The target is D,D-heptose 1,7-bisphosphate phosphatase from Lactococcus.

Target sequence: MRKAIFFDRDGTLNEFKLGDYIIQVEELVLLNGAARAVKKANAAGYLCIIVTNQGGVIHNRGLAYSDVERINERLVQLLNEEGGKIDGIYVCPHYPGYESCTCRKPKTGLINMAVSDFSISLNNSYIIGDSDSDVLAGKNAGLKTVGIGERIKTEADFCTYNVEEAVNYILKRESKCQKSV

Starting binder, a 72-residue miniprotein: MSPELREAIARNHDRARELVAGVRAGRVPTPDERDELFRIADNFDEFLLFLDPDQRELAEELIAVVARLAAQ

Every structure here is computed, and every binding outcome is a prediction drawn from those structures rather than a measurement.

## Position 71

Is there any binding benefit from A71→R? No predicted benefit, and no harm. Neither side chain makes steady contact with the target from this spot on helix 3. The binder's neighbouring A70 picks up the target's H59, but the starting design remains the running best.

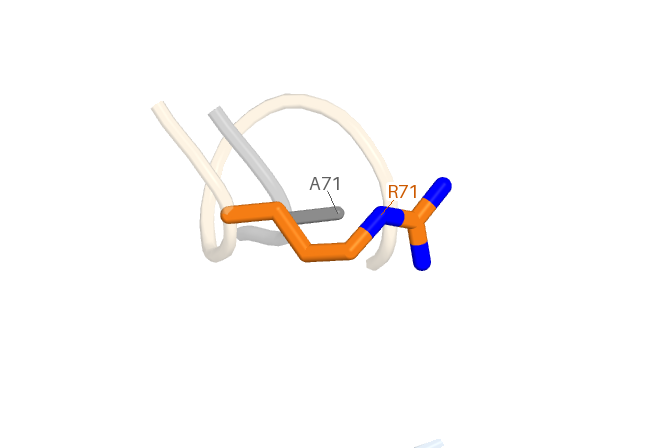
A71→R, with no target residue near enough to draw; close-ups show the old side chain in gray, the new one in orange and target residues in blue. Each close-up shows one of several predicted models, with close polar atoms joined by dashes; the text counts only contacts that most of the models share.

## Position 4

Keep or cut E4→R? It hardly matters, since predicted binding is flat. The helix 1 glutamate only grazes the target's L18, and arginine has no steady partner, so the charge reversal seems to have little to act on. The running best stands.

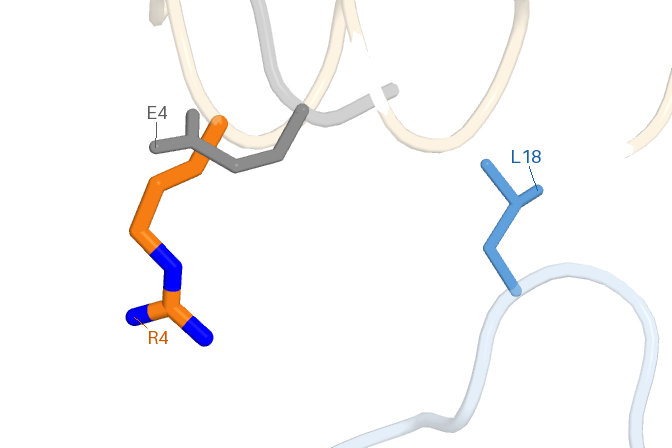
E4→R beside the target's L18.

## Positions 39, 49 and 70

What's the verdict on R39→E/L49→W/A70→L? Very unfavourable: predicted binding falls sharply, and the mutant cannot be placed reliably on the target. In the running best, R39 hydrogen-bonds to the target's G19 backbone and lies against D20 and Y21, L49 touches the target's D132, and A70 meets its Y95. An acid near D20 could be repelled, and the larger side chains may not fit, but the causes can't be separated.

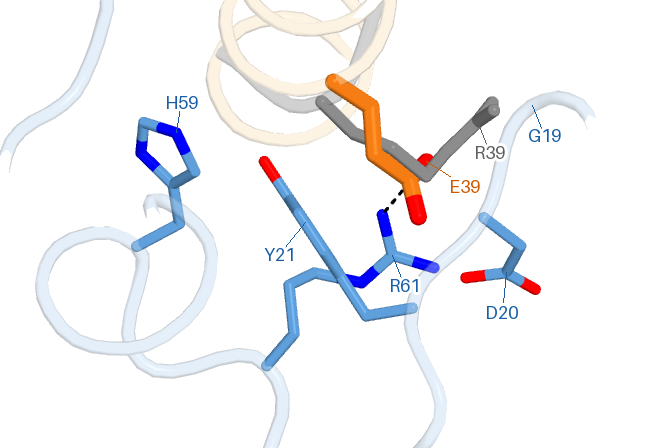
R39→E with the target's G19, D20, Y21, H59 and R61.

## Positions 3, 22 and 71

Does P3→E/G22→A/A71→R help binding? Yes, there is a predicted benefit, and this mutant becomes the running best. None of these positions steadily touches the target, before or after. Elsewhere, the binder's F47 gains contact with the target's L18, and L49 settles against the target's K153.

Replacing proline and glycine might steady helix 1, but that is an inference. A71→R made no difference alone, and the other substitutions are not tested separately.

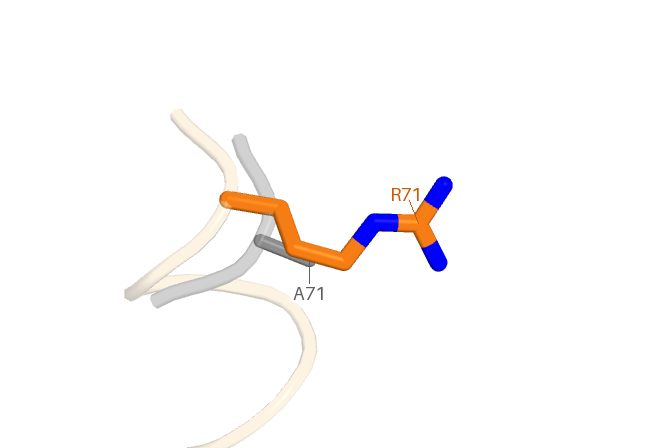
A71→R, with no target residue close enough to show.

## Position 70

What's the call on A70→E? Cut it; predicted binding is much worse. Alanine on helix 3 rests against the target's Y95, while glutamate reaches both Y95 and H59. Crowding a charged group against these rings may cost more than the contact earns. Even a new salt bridge from the binder's R39 to the target's D20 doesn't compensate.

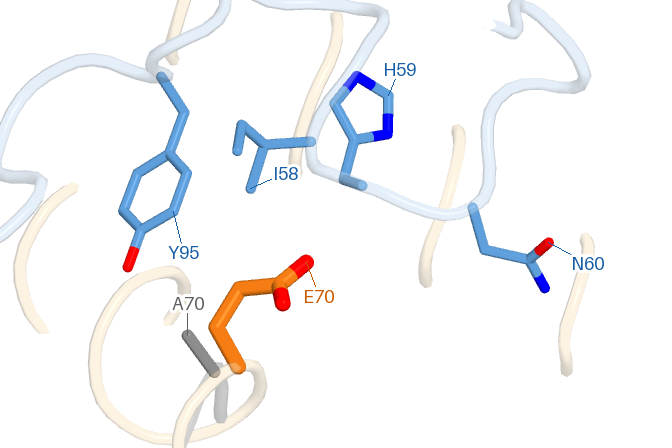
A70→E among the target's I58, H59, N60 and Y95.

## Position 47

How does F47→Y fare? Favourably: predicted binding goes up, making this the running best. Phenylalanine on helix 2 lies against the target's L18 and R151, whereas tyrosine holds no steady contact. The contacts don't explain the gain.

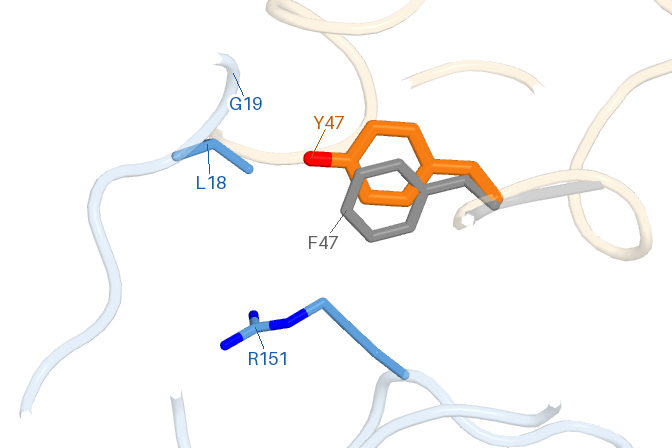
F47→Y near the target's L18, G19 and R151.

## Position 24

Is anything gained from R24→Q? Nothing gained or lost in predicted binding. Neither residue engages the target from this part of helix 1, which probably makes the charge dispensable. The running best keeps R24.

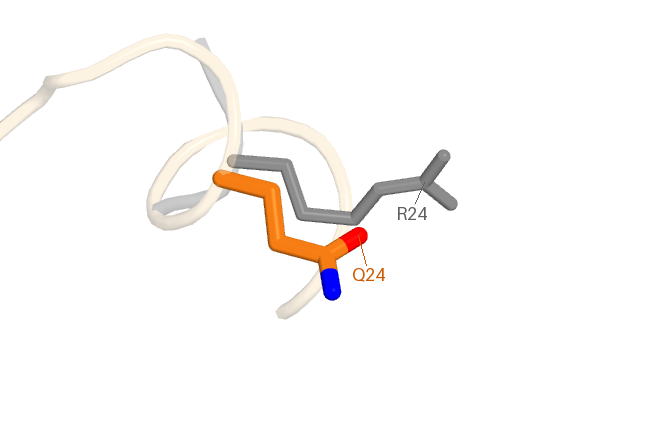
R24→Q, with no target residue in drawing range.

## Positions 47, 50 and 71

Should Y47→F/F50→Y/R71→A stay or go? Go; predicted binding drops steeply. The restored F47 touches the target's F16 and R151, and position 71 stays clear of the interface. F50 had nestled against the target's R151, I152 and K153. Tyrosine keeps R151 and hydrogen-bonds to the backbone of E150, R151 and I152. Those bonds don't rescue the mutant, though no single substitution can be blamed from this result.

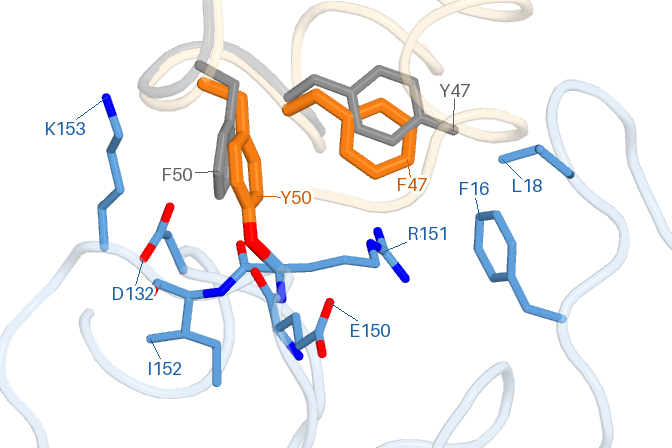
F50→Y and Y47→F with the target's F16, L18, D132 and E150 through K153.

## Position 35

What verdict does D35→N earn? Strongly unfavourable, with predicted binding far down. The helix 2 aspartate forms a salt bridge with the target's R61. Asparagine, similar in size but neutral, merely brushes the target's H59 and N60. The binder's D32 also loses its salt bridge to R61, suggesting that the charge at 35 organizes this whole patch.

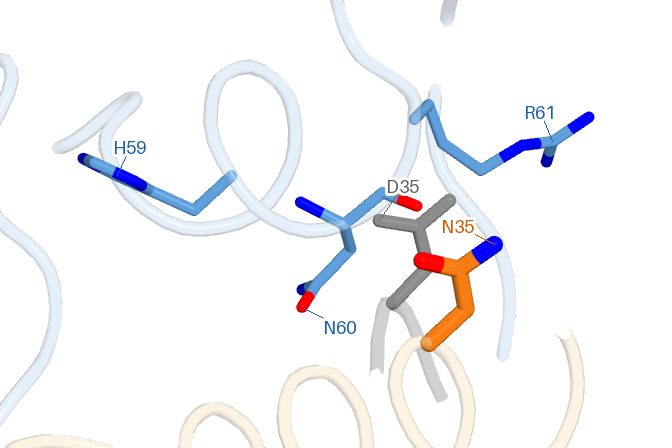
D35→N beside the target's H59, N60 and R61.

## Position 27

Any benefit from R27→V? None predicted, and no penalty either. This binder loop position has no steady target contact with either side chain, so the running best is unchanged.

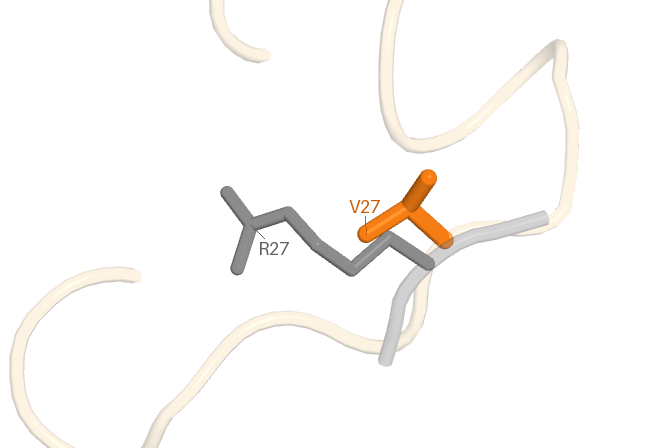
R27→V, with no target residue nearby to draw.

## Positions 35, 41 and 42

Keep or cut D35→E/A41→S/D42→V? Cut; predicted binding is far worse, and no dependable binding arrangement emerges. D35 had paired with the target's R61, and A41 only skimmed its P96. D42 had a salt bridge to the target's R104 and a hydrogen bond to Y21, neither of which a valine side chain can make. That is a plausible cause, but the longer acid at 35 could also matter.

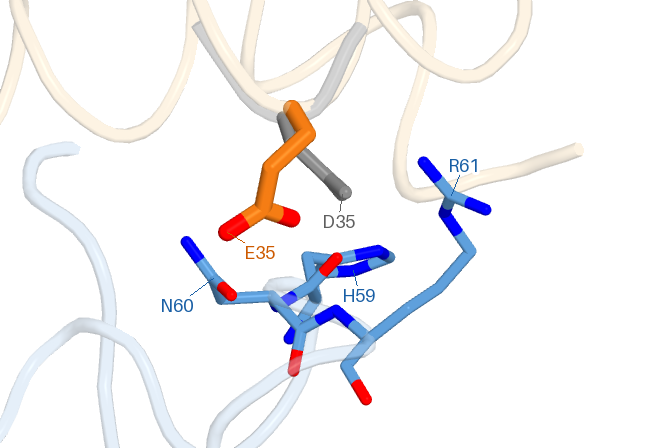
D35→E laid onto the running best's pose, with the target's H59, N60 and R61.

## Position 50

What's the verdict on F50→Y alone? Very unfavourable; predicted binding plunges. At the end of helix 2, tyrosine still touches the target's R151 and K153 but loses I152. The added hydroxyl may keep the ring from seating as phenylalanine does. This substitution could be enough to account for the earlier Y47→F/F50→Y/R71→A result.

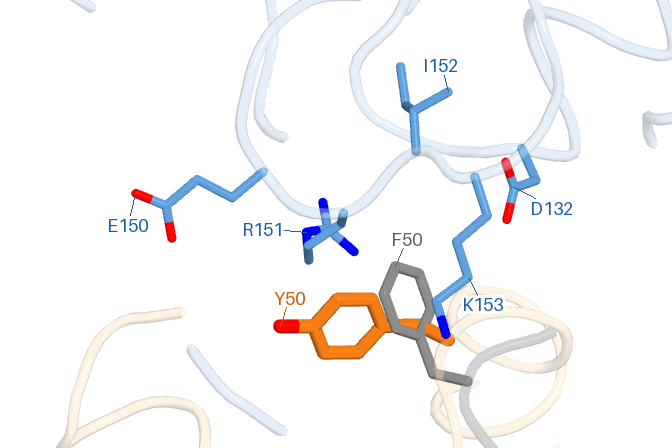
F50→Y with the target's D132, E150, R151, I152 and K153.

## Position 5

Does L5→V bring any benefit? No, it's a predicted liability. Both side chains reach from helix 1 to the target's R151, and the binder's S2 even gains a backbone hydrogen bond to the target's E150. Shorter valine may cover the arginine's hydrocarbon stem less well, and it also suits helices less than leucine does.

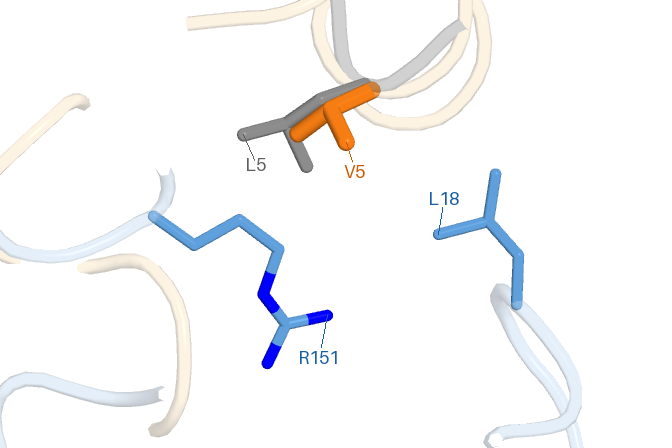
L5→V near the target's L18 and R151.

## Position 8

What's the call on A8→N? Indifferent; predicted binding is flat. Asparagine touches the target's L18 just as alanine does, and the binder's Y47 gains contact with the target's R151. A polar amide probably has little to offer a leucine, and the running best keeps A8.

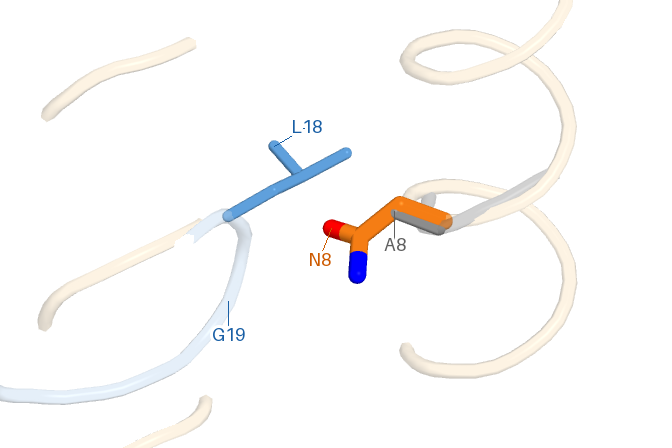
A8→N beside the target's L18 and G19.

## Position 8 again

And the verdict on A8→L? Favourable: predicted binding rises, and this becomes the running best. Leucine keeps the contact with the target's L18 and extends to G19. The binder's Y47 again meets the target's R151, but it did so with asparagine too, so better hydrophobic coverage of L18 and G19 is the likelier explanation.

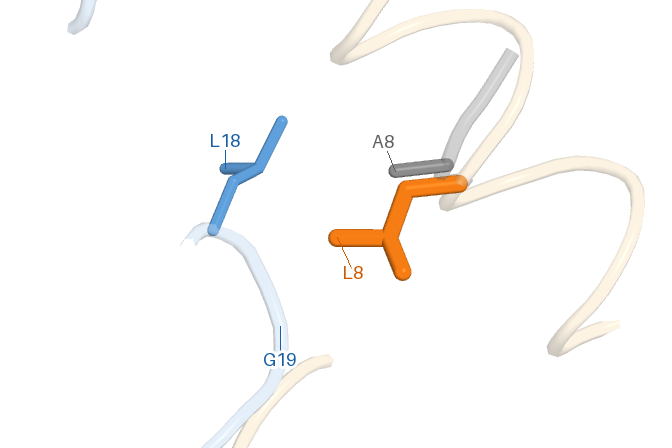
A8→L beside the target's L18 and G19.

## Positions 42, 49 and 50

Is there a benefit from D42→Q/L49→Q/F50→D? None; it's a large predicted liability. Q42 trades the salt bridge with the target's R104 for a hydrogen bond and no longer hydrogen-bonds to Y21. Q49 bonds to the target's backbone at D132 and R151, while D50 forms a salt bridge with R151. Both give up contact with the target's K153, and D50 loses I152 too. The new polar links apparently can't repay these losses, though each substitution's share is unknown.

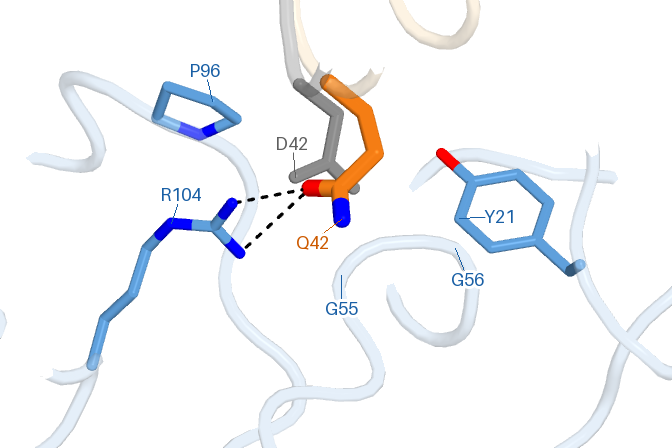
D42→Q with the target's Y21, G55, G56, P96 and R104.

## Positions 32, 42 and 67

Keep or cut D32→F/D42→W/A67→V? Cut; predicted binding worsens greatly. F32 abandons the salt bridge to the target's R61. W42 spreads across the target's Y21, N53 through G56, P96 and R104, but loses aspartate's salt bridge and hydrogen bond. V67 touches the target's G97, which alanine only grazed. Broader contact seems a poor exchange for paired charges, although no substitution is isolated here.

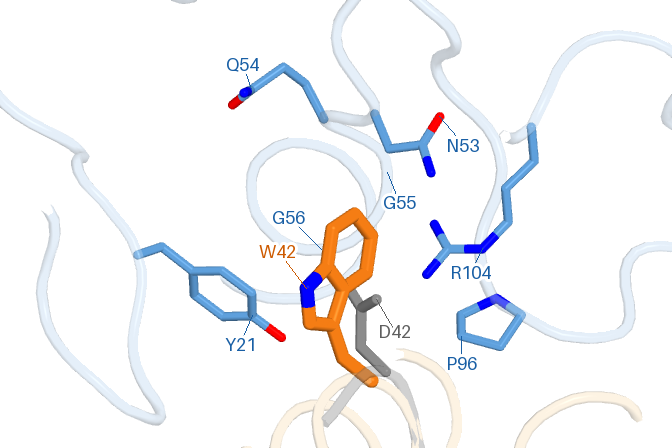
D42→W among the target's Y21, N53, Q54, G55, G56, P96 and R104.

## What this target wants

The best design overall carries P3→E/A8→L/G22→A/F47→Y/A71→R. It is predicted to bind far better than the start, with a confidently modelled interface.

Final sequence: MSEELRELIARNHDRARELVAAVRAGRVPTPDERDELFRIADNFDEYLLFLDPDQRELAEELIAVVARLARQ

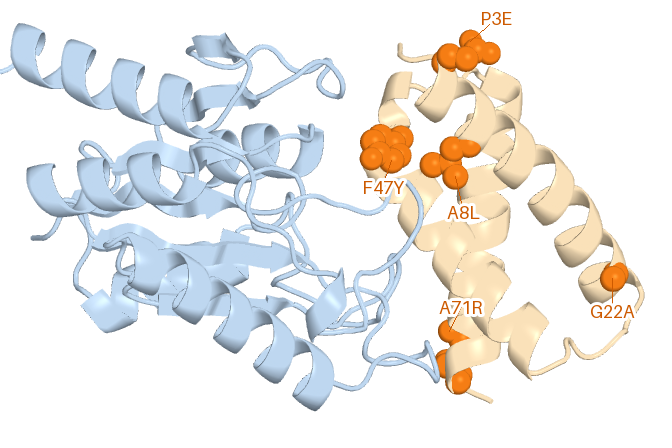
The final complex, with the target in pale blue, the binder in pale orange and side chains that differ from the start as orange spheres.

The predictions favour acids on helix 2 facing the target's arginines: D32 and D35 for R61, and D42 and D45 for R104. The evidence is clearest for D35. Every mutant replacing D42 fares badly, though always with other substitutions. Between these acids, the binder's F38 lies against the target's H59 and Y95, and R39 holds the target's G19 backbone.

They also favour hydrophobic side chains of the right shape: L8 against the target's L18 and G19, L5 against R151, L49 beside D132 and K153, and F50 along R151 through K153. Tyrosine is preferred at binder position 47, for reasons the contacts leave open, and alanine suits position 70 beside the target's Y95.

The predictions argue against neutralizing D35, shortening L5, adding a hydroxyl to F50 or putting glutamate at 70. Single substitutions at binder positions 4, 24, 27 and 71 change little, and extra contacts or hydrogen bonds are no guarantee of better predicted binding.